# Reshaping a minibinder against a cytochrome c domain

A methionine projects from a helix of the target, a cytochrome c domain-containing protein from Planctomycetota. Nearby leucines and a second methionine extend it into a hydrophobic patch, where a 67-residue helical minibinder sits.

Target sequence: MKKIILGASLVFSITFATHTTDCLAQAVDPNQLYGMLCALCHGADGKPTDQGIKFGSPDFTDPAWQDSKTDDDLIKSMTEGTDNPNYAPVKPFIQQMLGIDVDVTTFVPKVRSFKGQ

Starting binder: SSSRERRLRRLVEFFAEMIKSLAREGLLSSATARRARRELEAIAEEGDEAAVIEFMRRVFREVLRQQ

This is the structural model for those sequences.
């Protein structure tokens, strides 16, 4: 019941917490970012949702679509956009919404992983 | 002004769907997502698009902090 005990616990906790926060790097898990930002339209399984269909989102599981796009095409789409006026390019969107300069090349393996599923 | 109101309504509807999607992906609890959608609607009633966008930035930052 002594206040001295409570104070000692707070000091110890603060010291421990400051050591564990040193890795606030900009490297965010591309699987988490996919779930946050892409799955609304492209689905967790790469198949377009109702929202995705409304916006003309491609089906990432379609092998013909996957084969029609080079990696550079995907990167350019995510950086600069496409001819689809409903598509907001991912890189500027993430920068505006999160303040993070994401390396969109990390999404390419994620997008390719849906091929043929 | 009615076109601005329609644009804001479409933005709010899109963000509401996004919050629901975050819950479906397991990135927010269902309870948190429902509270966030209610707060989004309350903010949107004031007609301030910048406040709506800033609220959505806070939602995304909260999801990332759960790392």
């Amino acid at each position: 019941m002594k206040k001295i005990i409570l104070g000692a616990s707070l000091v110890f906790s603060i010291t421990f917490a400051t050591h564990t926060t040193d890795c606030l790097a900009q490297a965010v898990d591309p699987n988490q970012l996919y779930g946050m930002l892409c799955a609304l339209c492209h689905g967790a399984d790469g198949k377009p949702t109702d929202q995705g269909i409304k916006f003309g989102s491609p089906d990432f599981t379609d092998p013909a679509w996957q084969d029609s796009k080079t990696d550079d095409d995907l990167i350019k789409s995510m950086t600069e956009g496409t001819d689809n006026p409903n598509y907001a390019p991912v890189k500027p969107f993430i920068q505006q919404m999160l303040g993070i300069d994401v390396d969109v090349t990390t999404f390419v393996p994620k997008v390719r992983s849906f091929k043929g599923q | 002004s009615s076109s601005r109101e329609r644009r804001l309504r479409r933005l709010v509807e899109f963000f509401a769907e996004m919050i629901k999607s975050l819950a479906r992906e397991g990135l927010l609890s269902s309870a948190t997502a429902r509270r966030a959608r209610r707060e989004l609607e309350a903010i949107a009633e004031e007609g301030d698009e910048a406040a709506v966008i800033e609220f959505m930035r806070r939602v995304f930052r909260e999801v990332l902090r759960q790392q």

All structures and binding effects here come from a structure prediction model, not from experiments. Replacements are always in the binder, and each mutant is built from, and compared with, the best design so far.

## Ser21→Tyr

Ser21, in helix 1, touches target Leu40. What happens when it becomes tyrosine?

The mutant is predicted to bind worse. Tyrosine reaches target Ala39 and hydrogen-bonds to the Gly35 backbone, but the binder shifts and its Leu22 and Glu25 lose contact. The ring is probably too bulky here.

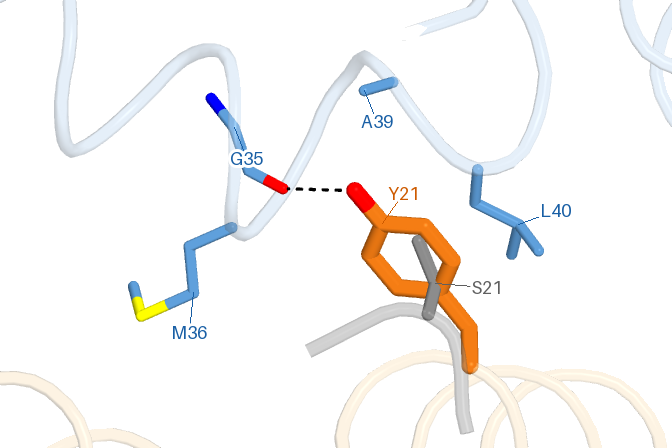
Ser21→Tyr near target Gly35, Ala39 and Leu40, with the old side chain gray, the new one orange and target residues blue. Here and below, any dashes link polar atoms that lie close in one sampled model; the text follows the consensus of the predictions, so the two can differ.

## Leu27→Phe

Loop residue Leu27 rests against target Gly35 and Met36. How does phenylalanine compare?

This mutant is expected to be a much stronger binder and is carried forward. The ring keeps both contacts and adds target Gln32. Its flat face likely suits the helix surface left open by glycine.

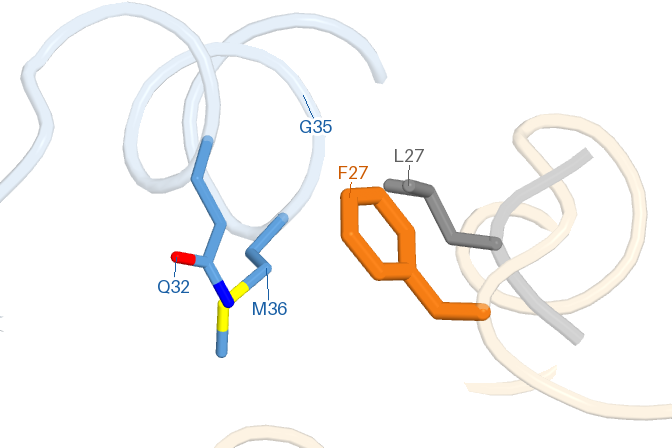
Leu27→Phe beside target Gln32, Gly35 and Met36.

## Phe15→Tyr and Met56→Phe

Phe15 lies against target Met97, which the binder's Met56 only grazes. What do tyrosine and phenylalanine do here?

The pair is predicted to be deleterious and is dropped. Tyr15 hydrogen-bonds to the target's Met97 backbone and Phe56 meets target Leu98, but binder residues 60, 64 and 67 lose contacts. Added bulk may displace the end of helix 3.

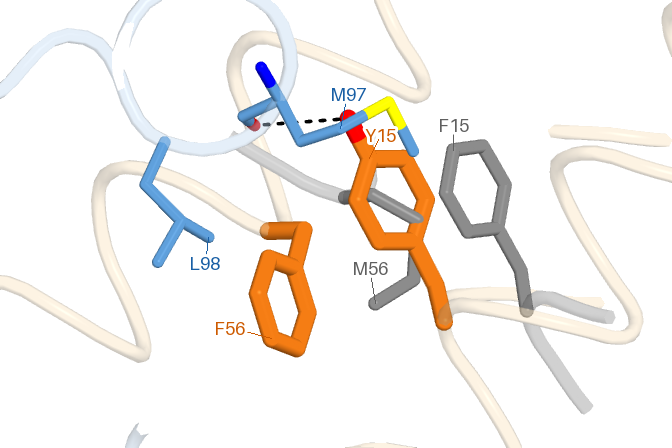
Phe15→Tyr and Met56→Phe with target Met97 and Leu98.

## Ser21→Asn and Phe60→Leu

Ser21 touches target Leu40, while Phe60 spans target Met36, Leu37, Met97 and Leu98. What follows from replacing both?

The result is a better predicted binder and becomes the best design so far. Asn21 hydrogen-bonds to the target backbone at Gly35, Met36 and Leu40, while Leu60 retains target Leu37 and Met97. A compact amide that both donates and accepts hydrogen bonds plausibly helps, though the two effects cannot be separated.

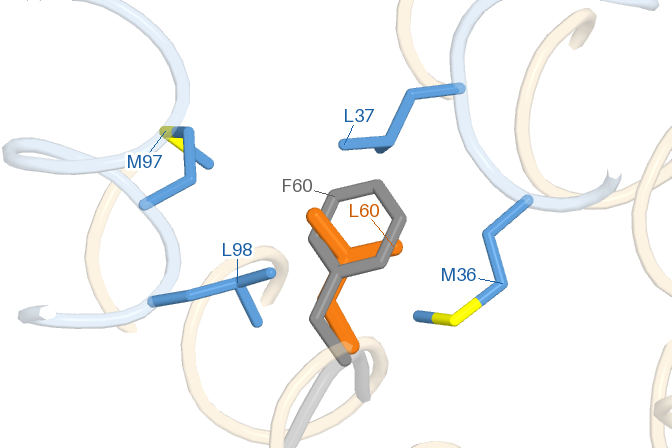
Phe60→Leu among target Met36, Leu37, Met97 and Leu98, with the old binder laid onto the new pose.

## Glu25→Ile and Gln67→Ile

Glu25 meets target Ala39, and Gln67 meets target Gln32. How do isoleucines fare in their place?

They are expected to reduce affinity sharply and are discarded. No reliable bound arrangement emerges, so contacts cannot explain the loss.

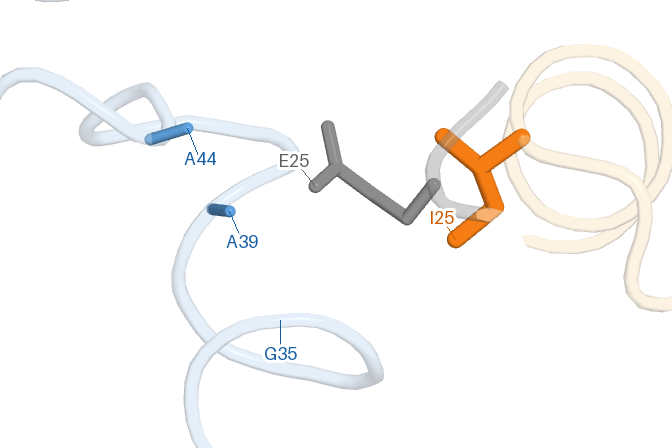
Glu25→Ile near target Gly35, Ala39 and Ala44.

## Glu39→Ile and Met56→Leu

The binder's Glu39 has no lasting target contact, and its Met56 touches target Met97. Do these replacements matter?

They are predicted to be neutral and are not kept. Ile39 stays off the interface, and leucine apparently stands in for methionine against target Met97.

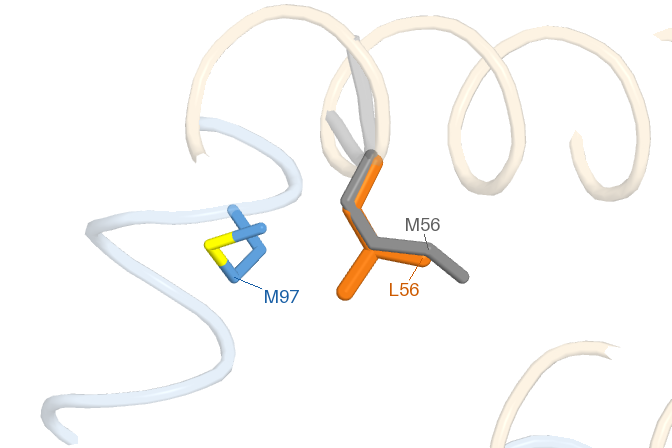
Met56→Leu beside target Met97.

## Ala50→Gln and Ala51→Glu

Neither of these helix 3 alanines consistently touches the target. What do longer, polar side chains change?

Predicted binding is about the same, so the alanines stay. Neither new residue makes a steady contact, which likely explains the result.

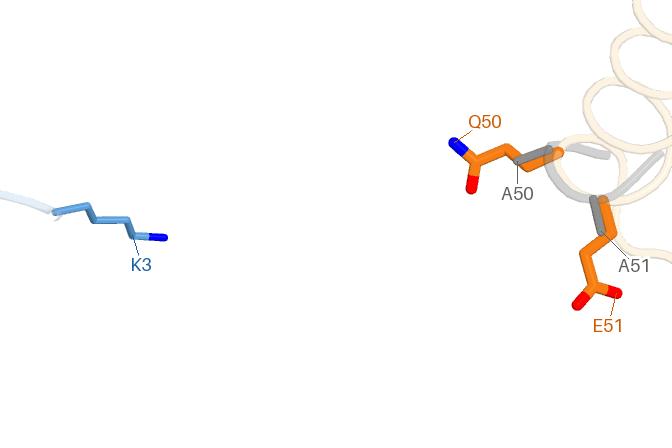
Ala50→Gln and Ala51→Glu with target Lys3.

## Met18→Phe and Arg58→Glu

Met18 now touches target Phe93, while Arg58 has no stable target partner. What comes of adding a ring and reversing a charge?

The mutant is a far poorer predicted binder and is set aside. Phe18 adds target Met36, Leu37 and Leu40, but the binder moves and Asn21 loses its hydrogen bonds to target Met36 and Leu40. The ring may crowd that helix, although Glu58 could also contribute.

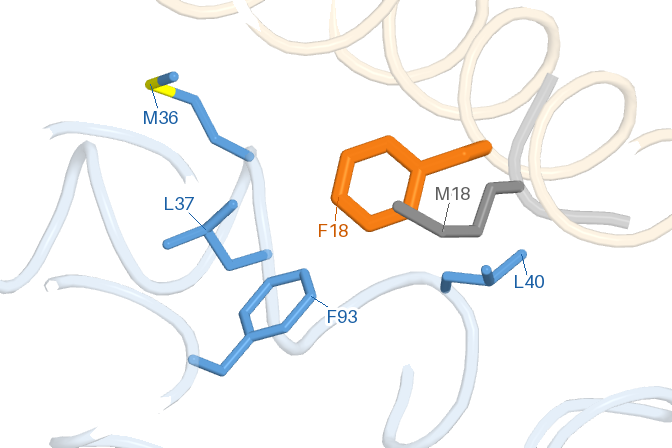
Met18→Phe among target Met36, Leu37, Leu40 and Phe93.

## Glu17→Leu

Glu17 leans on target Leu40. What is the effect of making it hydrophobic?

The replacement is expected to leave affinity about unchanged and is not adopted. Leucine keeps that contact and adds target Gln51, but may be too exposed to gain much.

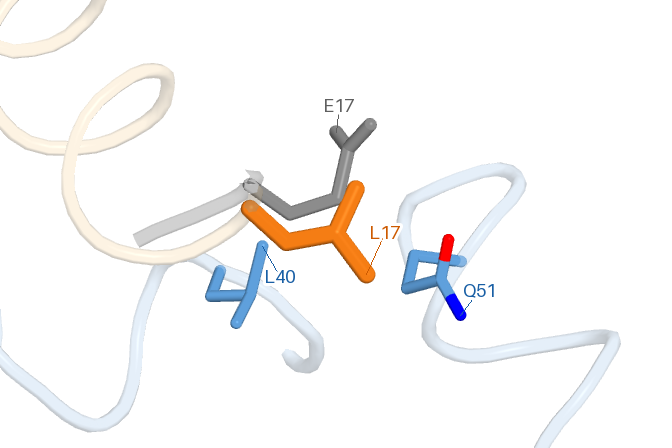
Glu17→Leu near target Leu40 and Gln51.

## Arg61→Gln and Val63→Thr

In helix 3, Arg61 contacts target Leu98 and Val63 contacts target Met36. How do uncharged polar residues compare?

This mutant is predicted to bind better, and both replacements are kept. The binder repositions with both contacts preserved, and Gln61 hydrogen-bonds to the target's Met97 backbone. That bond is a plausible cause, but neither replacement is tested alone.

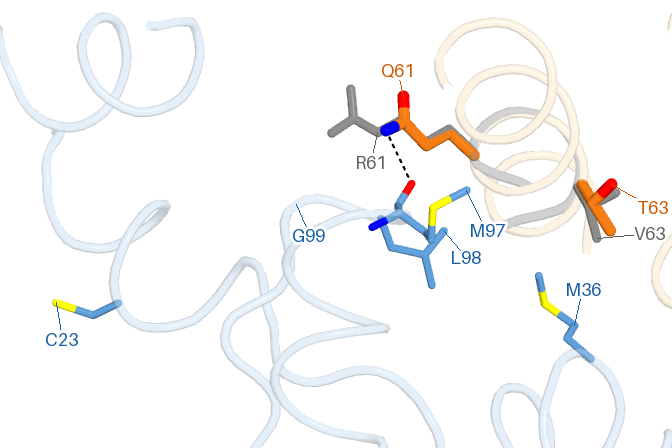
Arg61→Gln and Val63→Thr with target Met36, Met97 and Leu98.

## Phe14→Met and Asn21→Lys

Phe14 sits against target Leu40 and Phe55, and Asn21 hydrogen-bonds to the target backbone. What if methionine and lysine take over?

The mutant is expected to be a much weaker binder and is dropped. Its placement is too uncertain to read contacts. Lysine probably cannot reproduce the amide's bonds, and losing the ring may also matter.

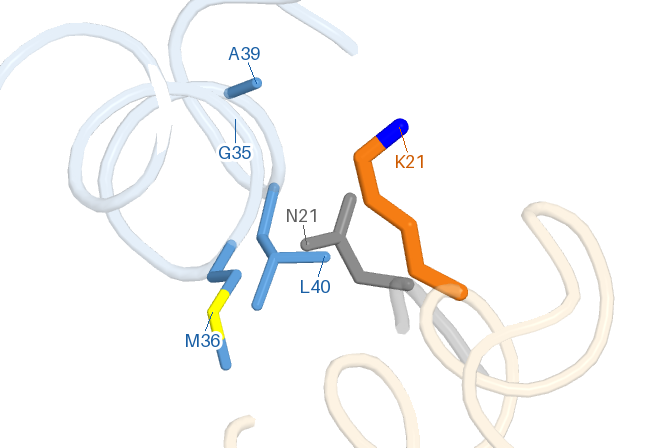
Asn21→Lys near target Gly35, Met36, Ala39 and Leu40.

## Arg57→Glu

Arg57 touches target Met97 and hydrogen-bonds to the backbone of target Gln96. What does the opposite charge do?

The reversal is predicted to be neutral, and arginine stays. Glutamate loses the bond but still touches target Met97, suggesting that this bond contributes little.

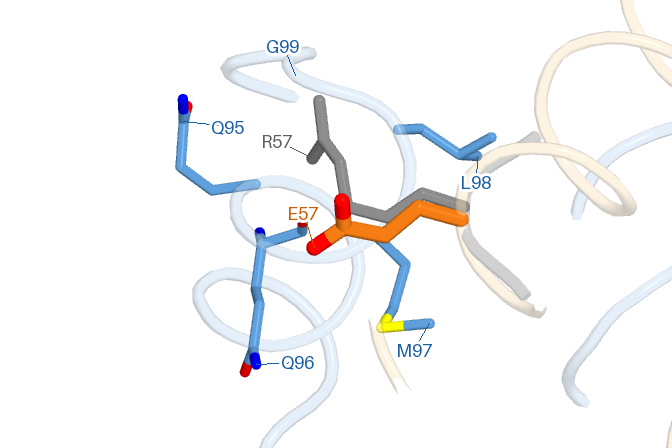
Arg57→Glu beside target Gln96 and Met97.

## Met18→Phe

Met18 still contacts target Phe93. How does phenylalanine behave alone in the present design?

It is expected to reduce affinity, so methionine remains. The ring again adds target Met36, Leu37 and Leu40, and Asn21 loses the same hydrogen bonds as before. Extra hydrophobic contact apparently fails to repay that loss.

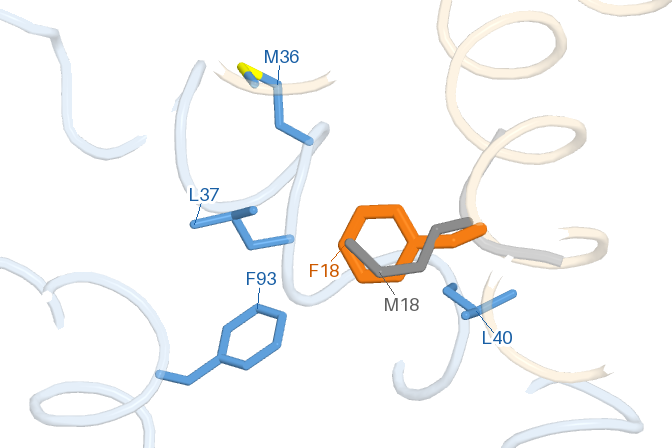
Met18→Phe with target Met36, Leu37, Leu40 and Phe93.

## Met18→Phe and Leu64→Tyr

Met18 meets target Phe93, and Leu64 bridges target Met36 and Leu98. What happens when both become aromatic?

A poorer predicted binder results, and neither replacement is kept. Tyr64 extends to target Gln32, Leu33 and Ile100, yet the same Asn21 bonds disappear. Their loss in every Phe18 mutant points to that ring as the likely cause.

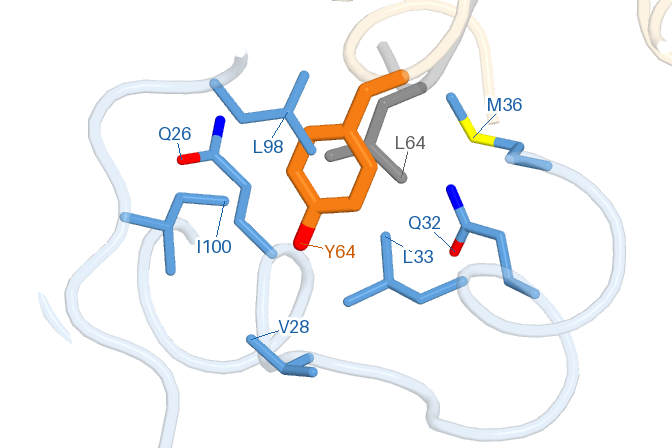
Leu64→Tyr among target Gln32, Leu33, Met36, Leu98 and Ile100.

## Asn21→Ala and Phe27→Tyr

Asn21 bonds to the target backbone, and Phe27 covers target Gln32, Gly35 and Met36. What follows from removing the amide and adding a hydroxyl?

The combination is predicted to be deleterious and is discarded. Ala21 touches target Leu40 without hydrogen bonds, and Tyr27 loses target Gln32. Either loss could be responsible.

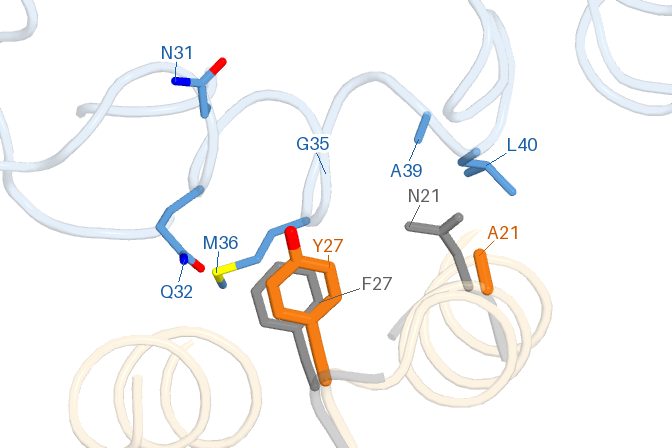
Asn21→Ala and Phe27→Tyr near target Gln32, Gly35, Met36 and Leu40.

## Glu25→Phe and Arg57→Ala

Glu25 touches target Ala39, while Arg57 engages target Gln96 and Met97. What results from enlarging one and trimming the other?

The mutant is predicted to bind far worse and is set aside. Phe25 reaches target Ala44, and Ala57 lacks arginine's hydrogen bond. The binder shifts, breaking Asn21's bond to target Met36 and Phe27's contact with target Gln32. Since Arg57 seemed dispensable earlier, Phe25 is the likelier cause.

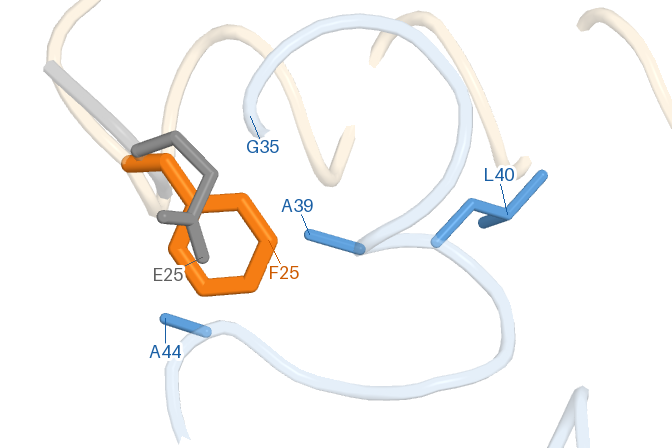
Glu25→Phe beside target Gly35, Ala39, Leu40 and Ala44.

## Ile53→His

Ile53 only brushes target Gln96 and Met97. Does histidine make a difference?

It is predicted to be neutral, so isoleucine stays. Histidine likewise skims those residues, probably too lightly to matter.

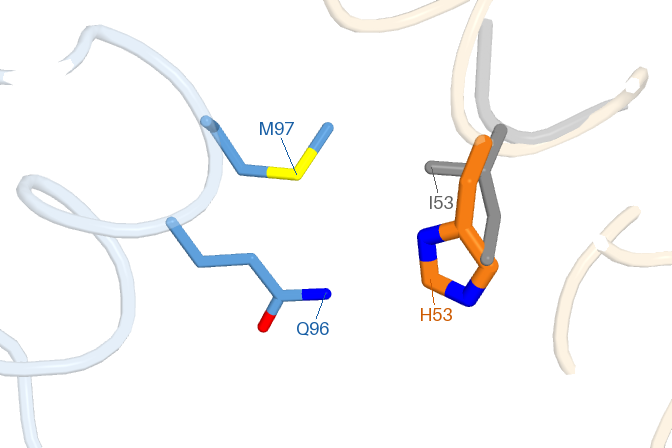
Ile53→His near target Gln96 and Met97.

## What this target wants

The best design overall carries Ser21→Asn, Leu27→Phe, Phe60→Leu, Arg61→Gln and Val63→Thr. It is expected to be a much stronger binder than the starting design, and its interface is predicted with confidence.

Final binder: SSSRERRLRRLVEFFAEMIKNLAREGFLSSATARRARRELEAIAEEGDEAAVIEFMRRVLQETLRQQ

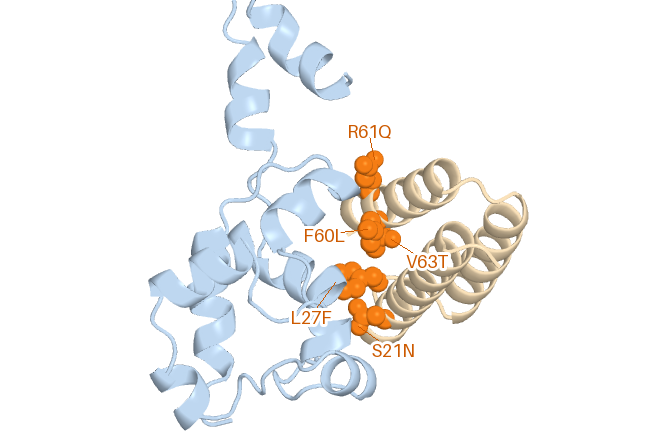
The final complex, with the target pale blue, the binder pale orange and side chains that differ from the start as orange spheres.

Against the target's Met36 helix, the predictions favor phenylalanine at binder position 27, the only gain traced to a single replacement, and a compact asparagine at 21 that bonds to the backbone. The binder's Phe14, Met18 and Leu22 supply the surrounding hydrophobic contact.

In helix 3, the favored design sets Leu60, Leu64 and a hydrogen-bonding Gln61 against target Met97 and Leu98, with Thr63 on target Met36. The gains at 21, 60, 61 and 63 all come from paired replacements. Binder positions 17, 39, 50, 51, 53 and 57 appear tolerant, and 56 accepts leucine.

The predictions disfavor the aromatic rings tried at 18 and 21 and, less certainly, hydrophobic replacements for Glu25. Extra contact seems to offer little when it disturbs the fit along the target's Met36 helix.